The target was the Bacteriophage CI repressor N-terminal domain-containing protein from Pedobacter, possibly represented here by a single domain. Its binding site was largely helical, a hydrophobic surface bordered by charged side chains and loops.

Target sequence: MVEKIDKTLILNRIKSHYKFKSDVQLAKFFGIAGTTLSNWYVRDTMNYDLVFTKCGELNPNWIVFGEGKPTKGYPNLEDTPFSITEEVLEKIKSAKDMEIARLQELLASHEATIAAQAIAMEAMKKLLDLQGKG

Starting minibinder, 85 residues: MSLEKAIEKIKNSPDISDEDKEKLIEIVTKLYKIAKSGDNSLLIQTEFIELAREFIKIGKKYKSIARPVGYFLYQIVLMFILNSN

Structure prediction before any mutation:
């Protein structure tokens, strides 16, 4: 379960780092139309591949979360990017495992409901047959 | 960093065996395509995690790429999260 990330904050951090005074300058930096950039703000989204490529010298953790230094890689120079990546992968796996468990519980509940409905329908059918015979 | 530059850094690293270069390039390309696709099905999440861990297992052997390509791998993982959310 990943909290929603405000993409306006990402764009504002980028403008602040490059000292852009306007979204016109930011759009020019990314090589996109002003209307495309405006849609990113309105829709709270962006082209992440473009952003990470154009901002290749920036710390991606700082871009996304505002954490650490803007440049020179990850906040902890003793940690490799691999160790930080492993931590994030474990969070994704844990969230996936929780969703699988939830879906399995939902499936079991639906199966129990279907079985109960089948029993009820068979009992009703038997009762109706008895009434017709007599 | 772009996928092309990351592949170039792997190819141009003299300390990496040819076999491991081929594996790293194959895996990072697959990871990038998955992250860019926005597909976050549980099957794809499992594949993504397995590929990323295999990349790390191989990449840890080579100091020359641990930081530059490791940052790119982390960037890919962030893209996966952001495109899936």
């Amino acid at each position: 379960m990943v909290e929603k990330i405000d993409k306006t904050l990402i764009l504002n951090r980028i403008k602040s780092h490059y000292k852009f005074k306007s979204d016109v300058q930011l759009a020019k930096f990314f090589g996109i139309a002003g209307t495309t950039l405006s849609n990113w703000y309105v829709r709270d989204t962006m082209n992440y591949d473009l952003v990470f490529t154009k901002c290749g010298e920036l710390n991606p953790n700082w871009i996304v979360f505002g954490e650490g230094k803007p440049t020179k890689g990850y906040p902890n120079l003793e940690d490799t990017p691999f160790s930080i990546t492993e931590e994030v992968l474990e969070k994704i796996k844990s969230a996936k495992d929780m969703e699988i468990a939830r879906l399995q519980e939902l499936l079991a509940s639906h199966e129990a409901t279907i079985a109960a409905q089948a029993i009820a329908m068979e009992a009703m059918k038997k009762l109706l047959d008895l009434q017709g015979k007599g | 960093m772009s996928l092309e530059k990351a592949i170039e850094k792997i190819k141009n690293s003299p300390d990496i065996s040819d076999e491991d270069k081929e594996k790293l390039i194959e895996i990072v390309t697959k990871l990038y395509k998955i992250a860019k696709s926005g597909d976050n099905s549980l099957l794809i999440q499992t594949e993504f995690i397995e590929l990323a861990r295999e990349f790390i297992k191989i990449g840890k052997k080579y100091k020359s790429i641990a930081r530059p390509v490791g940052y790119f791998l982390y960037q890919i993982v962030l893209m996966f999260i952001l495109n899936s959310n």

The binder met this site mainly through its third and fourth helices. Each new design was made from, and compared with, the best one so far, called the working design. All structures and binding outcomes were computed predictions, with no experimental measurements behind them.

## Design 1: p.Leu78Ile

Against the starting design, p.Leu78Ile gave weaker predicted binding. In the binder's fourth helix, Leu78 had rested against target Pro60, Val64 and Phe65. Isoleucine exchanged Pro60 for target Phe52. Because it branches closer to the backbone, the penalty probably reflected shape rather than hydrophobicity. Leucine was retained.

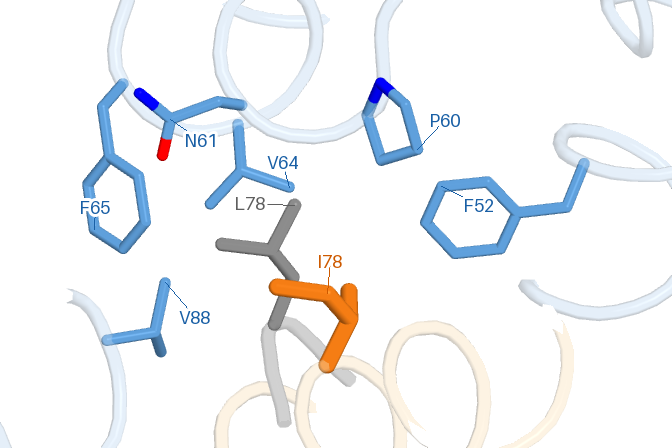
The p.Leu78Ile edit, with the old side chain gray, the new one orange, and target residues including Phe52, Pro60 and Phe65 blue. Each close-up shows one of several predicted models, with close polar atoms joined by dashes; only those that persist from model to model count as bonds in the text.

## Design 2: p.Tyr74Arg

The computed outcome of p.Tyr74Arg was no real change in binding. Like tyrosine at this fourth-helix position, arginine hydrogen-bonded to target Asn61 and lay against Ile84. It lost packing with target Thr85 but bonded to the Ile84 backbone, perhaps an even trade. The edit was not kept.

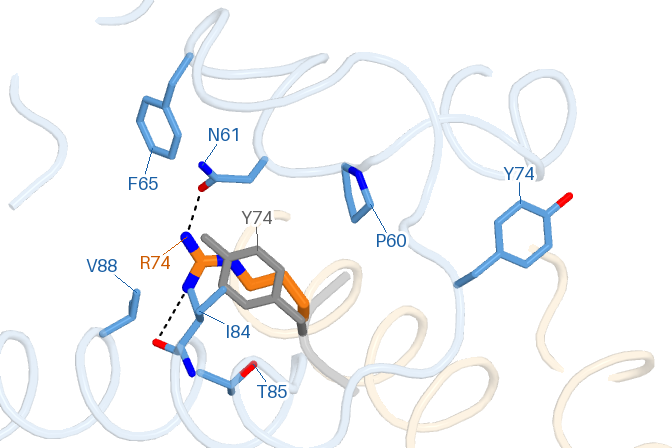
Binder p.Tyr74Arg beside target Asn61, Ile84 and Thr85.

## Design 3: p.Lys36Gln

Engineered into the working design, p.Lys36Gln preserved predicted binding. Lys36, in the binder's second helix, had formed a salt bridge with target Asp49, whereas glutamine found no lasting partner. The bridge apparently contributed little, as is common when water competes for charged groups. Lysine stayed.

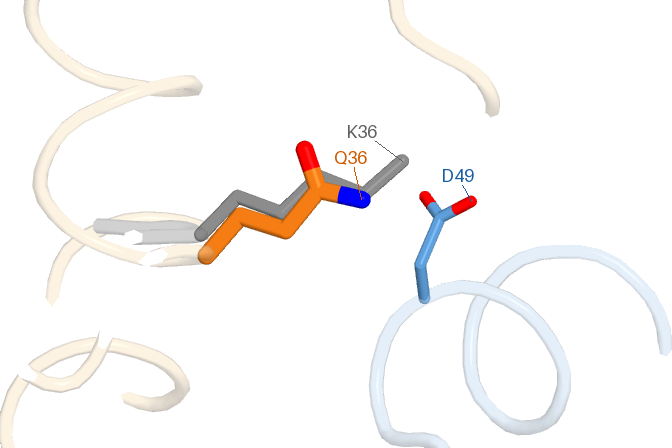
Binder p.Lys36Gln with target Asp49.

## Design 4: p.Leu73Ile/p.Val77Ala

Following p.Leu73Ile/p.Val77Ala, the binder was expected to hold the target more tightly. Both fourth-helix positions actually gave up contact. Leu73 had packed against target Phe82 and Thr85, while isoleucine only grazed Thr85. Ala77 kept valine's contact with target Val88 but lost Leu89.

Elsewhere, binder Gln45 and Phe48 reached target Ile92, and binder Tyr74 reached target Val88. Less projecting side chains may have let these neighbours settle closer, although neither edit could be credited alone. The pair entered the working design.

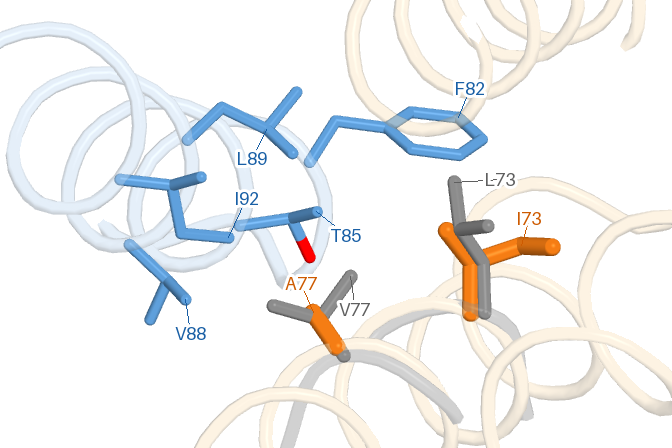
Binder p.Leu73Ile/p.Val77Ala among target Phe82, Thr85, Val88, Leu89 and Ile92.

## Design 5: p.Ile73Gly

Per the model, p.Ile73Gly probably left recognition of the target intact. Glycine, like isoleucine, only brushed target Thr85, although binder Phe55 lost contact with target Phe82. The isoleucine side chain therefore seemed to add little to the interface, but it remained in the working design.

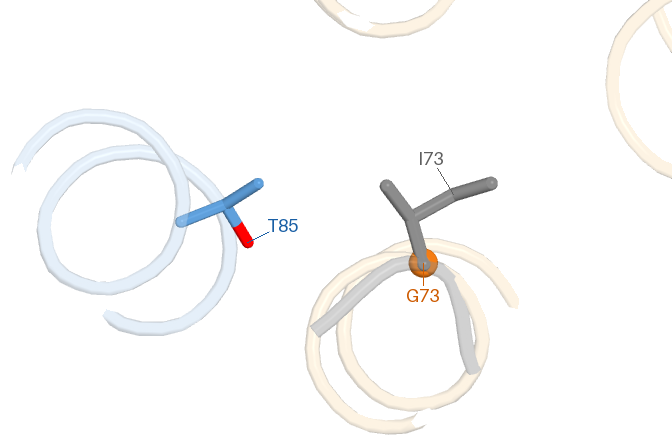
Binder p.Ile73Gly next to target Thr85.

## Design 6: p.Lys36Gln/p.Ile56Val

Compared with the working design, p.Lys36Gln/p.Ile56Val was predicted to bind far more weakly. Binder Gln36 replaced the salt bridge to target Asp49 with a hydrogen bond. In the binder's third helix, Ile56 had spanned target Phe82, Thr85 and Glu86, but the shorter valine reached only Phe82.

Since the glutamine edit alone had been neutral, valine was the likelier cause, though that test had used an earlier working design. Both edits were discarded.

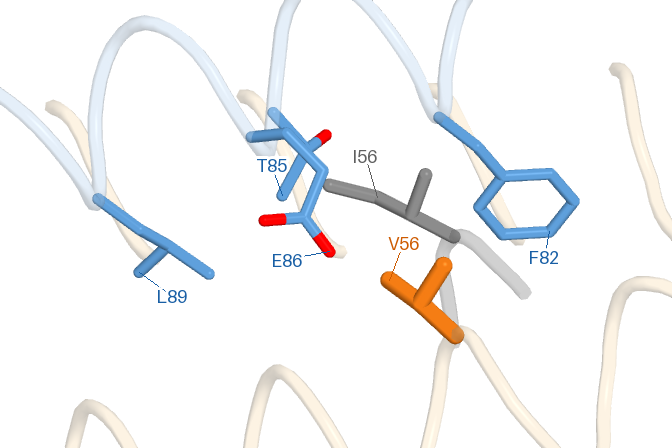
Binder p.Ile56Val facing target Phe82, Thr85, Glu86 and Leu89.

## Design 7: p.Arg67Trp

The modelled result of p.Arg67Trp was a loss of binding. Arg67, in the binder's fourth helix, had lain against Pro75 in a target loop, and tryptophan instead met target Leu77, Thr80 and Pro81. A backbone hydrogen bond between binder Met1 and target Phe52 disappeared, as did packing between binder Tyr71 and target Lys72. Accommodating the large ring may have cost more than its contacts returned. Arginine was kept.

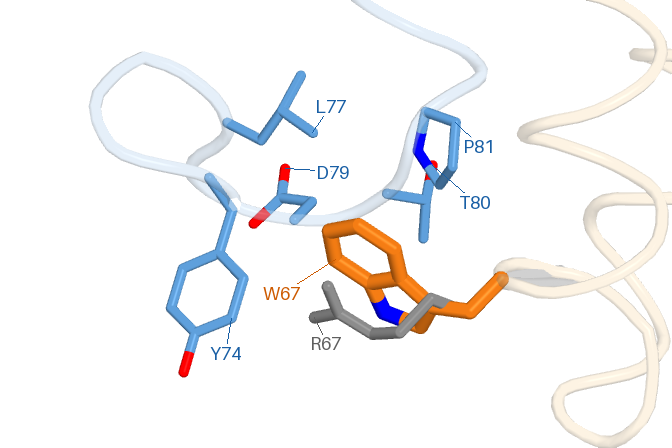
Binder p.Arg67Trp near target Leu77, Thr80 and Pro81, with the old binder superimposed on the new pose.

## Design 8: p.Tyr74Leu

Introduced into the working design, p.Tyr74Leu tightened predicted binding. Leucine retained tyrosine's packing against target Pro60, Ile84 and Thr85, but gave up Val88 and the hydrogen-bonding partner Asn61. Along the same binder helix, Leu78 gained target Val88, Leu82 gained target Phe52, and Arg67 bonded to the backbone of target Gly73.

A compact aliphatic side chain may have seated the helix well enough to outweigh the lost interactions. The edit was carried forward.

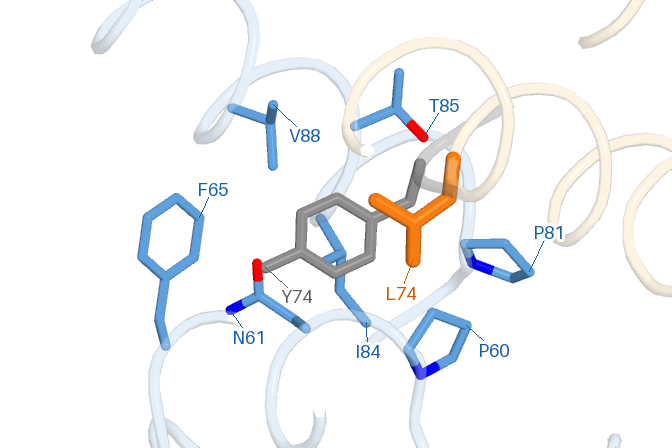
Binder p.Tyr74Leu among target Pro60, Asn61, Ile84 and Thr85.

## Design 9: p.Met1Glu/p.Ala77Ser

After p.Met1Glu/p.Ala77Ser, binding was expected to be about as tight as before. At the binder's amino terminus, glutamate skimmed target Thr53 as methionine had. Binder Ser77 kept alanine's faint contacts with target Thr85, Val88 and Ile92 and also brushed Leu89. Such loose contact may explain why added polarity was tolerated. Neither edit was adopted.

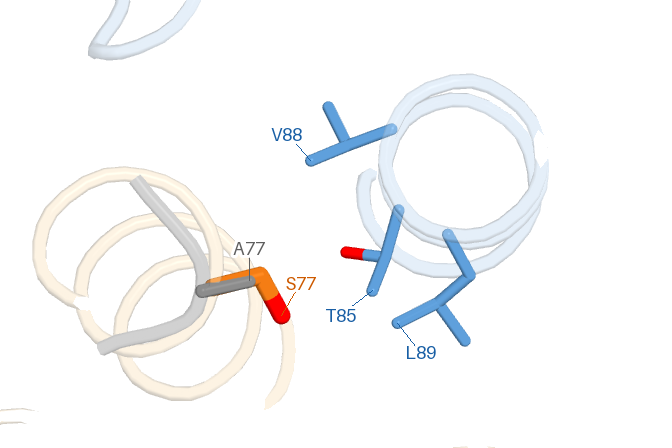
Binder p.Ala77Ser beside target Thr85, Val88 and Leu89.

## Design 10: p.Asn40Leu

According to the model, p.Asn40Leu probably left target recognition unchanged. Neither side chain engaged the target consistently from this binder loop, so the added hydrophobic surface apparently had no partner. Contacts shifted elsewhere without a net effect, and asparagine stayed.

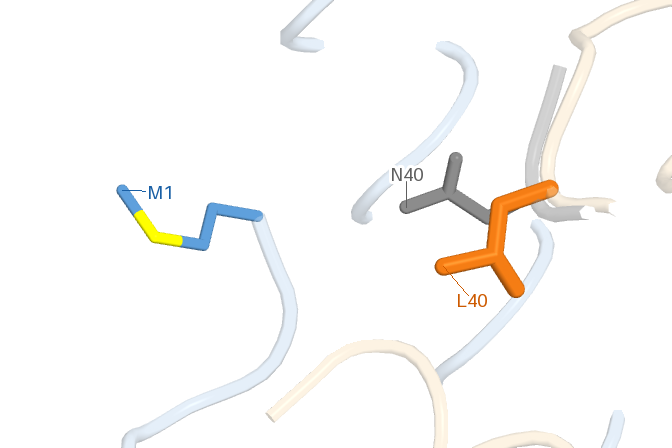
Binder p.Asn40Leu with target Met1.

## Design 11: p.Gly70Ala

Set against the working design, p.Gly70Ala was equivalent in predicted binding. The added methyl group on the fourth helix turned glancing contacts with target Pro81 and Phe82 into packing. However, binder Ala66 lost its own contact with target Phe82, possibly cancelling the benefit. Glycine was retained.

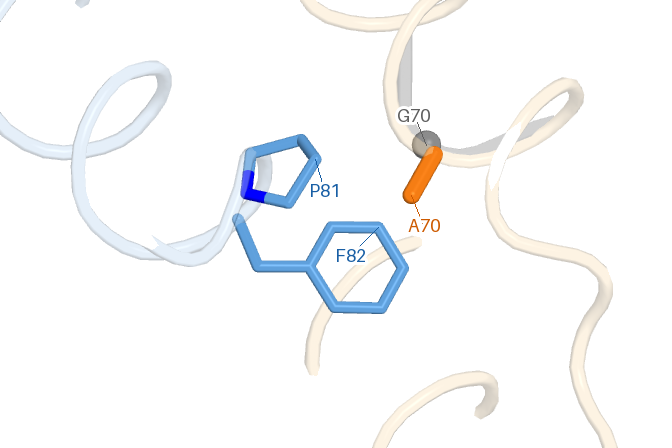
Binder p.Gly70Ala facing target Pro81 and Phe82.

## Design 12: p.Leu42Phe/p.Ile56Phe

The predicted outcome of p.Leu42Phe/p.Ile56Phe was a loss of binding. Both third-helix positions kept their old partners, with Phe42 adding target Ile100 and Leu103, and Phe56 adding target Leu89. Binder Phe48, however, lost target Ile92. The contacts did not readily explain the decline or show which ring was responsible. Both edits were dropped.

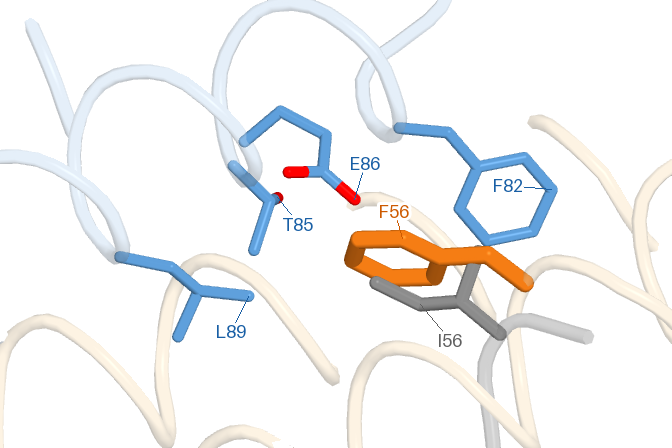
Binder p.Ile56Phe against target Phe82, Thr85, Glu86 and Leu89.

## Design 13: p.Lys36Arg

Built into the working design, p.Lys36Arg maintained computed binding. Arginine conserved both the positive charge and the salt bridge to target Asp49, consistent with a tolerant binder position. The working design was unchanged.

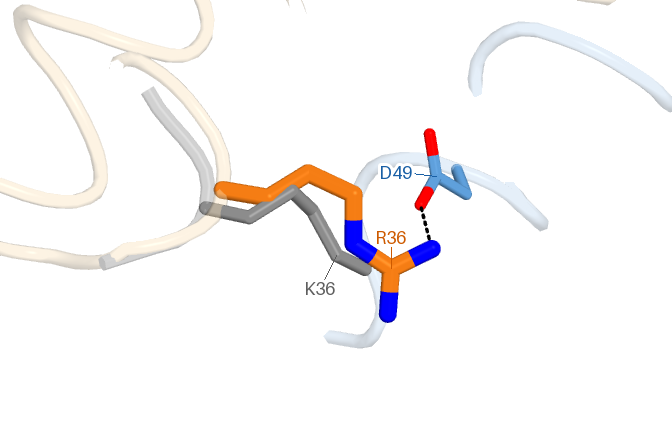
Binder p.Lys36Arg beside target Asp49.

## Design 14: p.Leu74Phe

Following p.Leu74Phe, the binder was expected to bind far less tightly. The ring kept target Pro60 and Ile84 and reached Asn61 and Val88, while packing with Thr85 gave way to a backbone hydrogen bond. Binder Arg67 lost target Gly73 and binder Leu78 lost target Val88, contacts that had arrived with leucine.

Tyrosine had also trailed leucine, and arginine had only matched tyrosine, suggesting that larger side chains here hindered the seating of the helix. Leucine stayed.

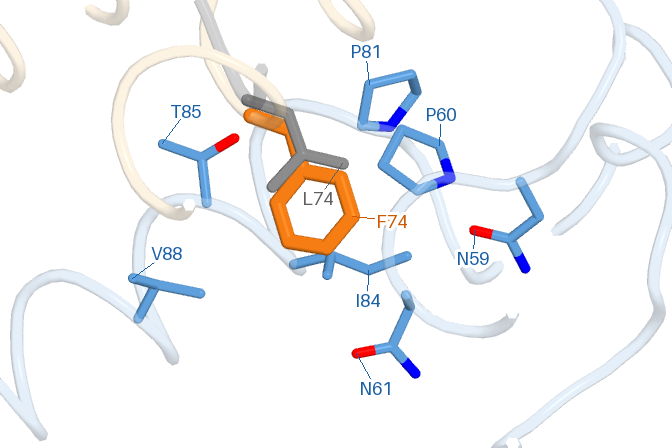
Binder p.Leu74Phe among target Pro60, Asn61, Ile84, Thr85 and Val88.

## Design 15: p.Leu82Ile

Per the model, p.Leu82Ile probably impaired recognition of the target. Near the end of the binder's fourth helix, Leu82 had nestled among target Ile5, Tyr48, Phe52 and Val64. Isoleucine no longer reached Phe52. As at binder position 78, leucine's shape appeared to fit better, and it was retained.

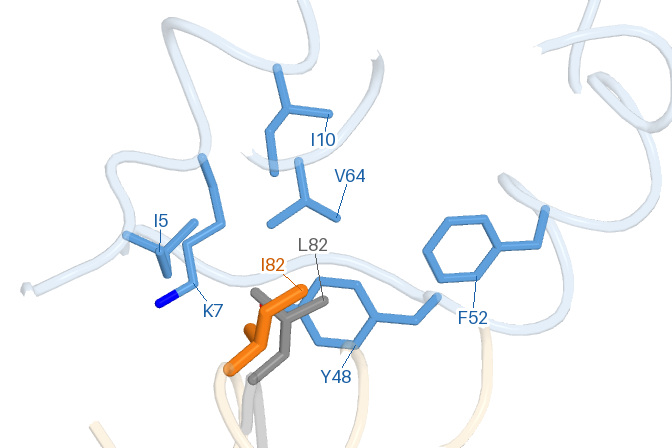
Binder p.Leu82Ile among target Ile5, Tyr48, Phe52 and Val64.

## Design 16: p.Ile49Val

Relative to the working design, p.Ile49Val gave equivalent modelled binding. At this third-helix position, valine kept isoleucine's contact with target Ile92 and exchanged Lys93 for Leu89. That surface seemed to accept either branched side chain. The edit was not carried forward.

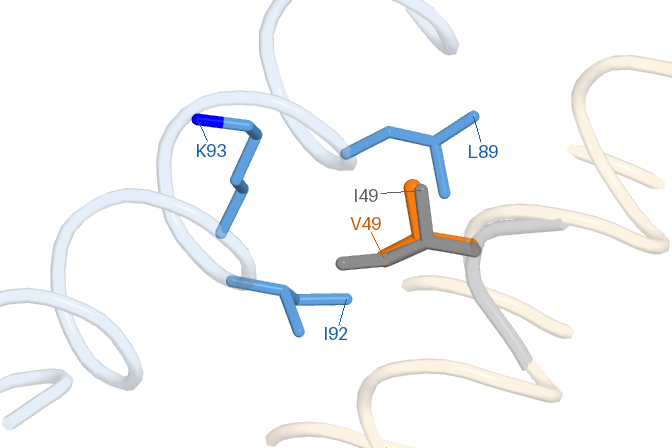
Binder p.Ile49Val beside target Leu89, Ile92 and Lys93.

## Design 17: p.Phe55Tyr/p.Phe80Tyr

The computed result of p.Phe55Tyr/p.Phe80Tyr was no appreciable change in binding. Each edit added a hydroxyl to a binder ring. Tyr55, in the third helix, lost steady contact with target Phe82, while Tyr80, in the fourth, still rested on target Ile92. As in design 5, the contact from position 55 seemed dispensable. Neither edit was kept.

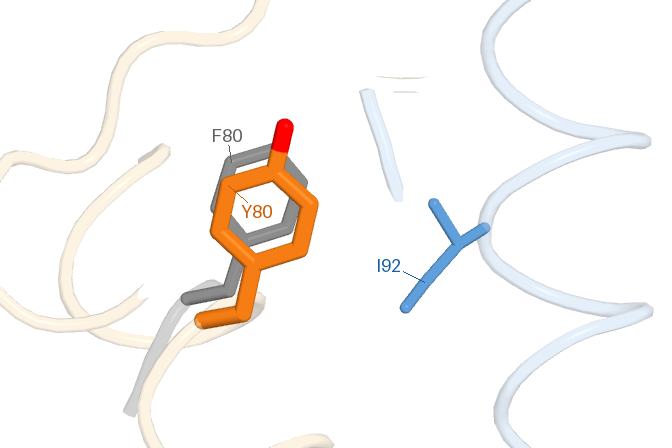
Binder p.Phe80Tyr with target Ile92.

## The final design and its lessons

The best design overall was design 8, carrying p.Leu73Ile/p.Tyr74Leu/p.Val77Ala. Its predicted binding was far better than that of the starting design, and its interface was modelled with confidence.

Final sequence: MSLEKAIEKIKNSPDISDEDKEKLIEIVTKLYKIAKSGDNSLLIQTEFIELAREFIKIGKKYKSIARPVGYFILQIALMFILNSN

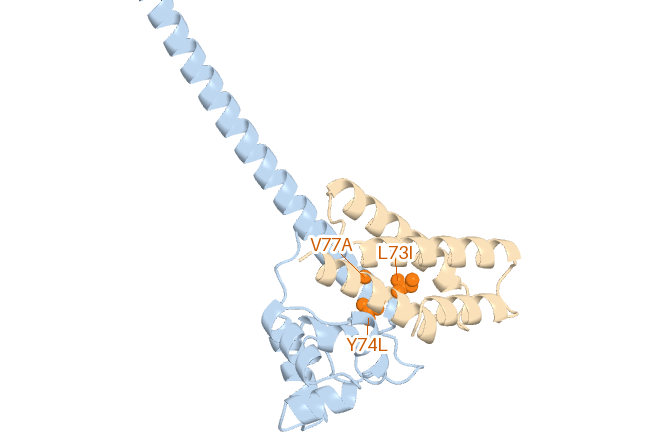
The whole final complex, with the target pale blue, the binder pale orange, and side chains that differ from the start shown as orange spheres.

The predictions favored a row of leucines along the binder's fourth helix: Leu74 against target Pro60, Ile84 and Thr85; Leu78 against target Pro60, Val64, Phe65 and Val88; and Leu82 against target Ile5, Tyr48, Phe52 and Val64. Binder Ile73 and Ala77 helped as a pair, and small residues were tolerated at both positions. A medium-sized aliphatic side chain appeared to suit binder position 56, where isoleucine covered target Phe82, Thr85 and Glu86, although its alternatives were tested only alongside other edits.

Binder positions 36, 40, 49 and 70 accepted the substitutions tried without benefit. The changes to avoid were aromatic rings at 74, tryptophan at 67, isoleucine at 78 or 82, and probably shrinking or enlarging Ile56. For this target, the predictions favored side chains that fitted together over those that individually reached more of the surface.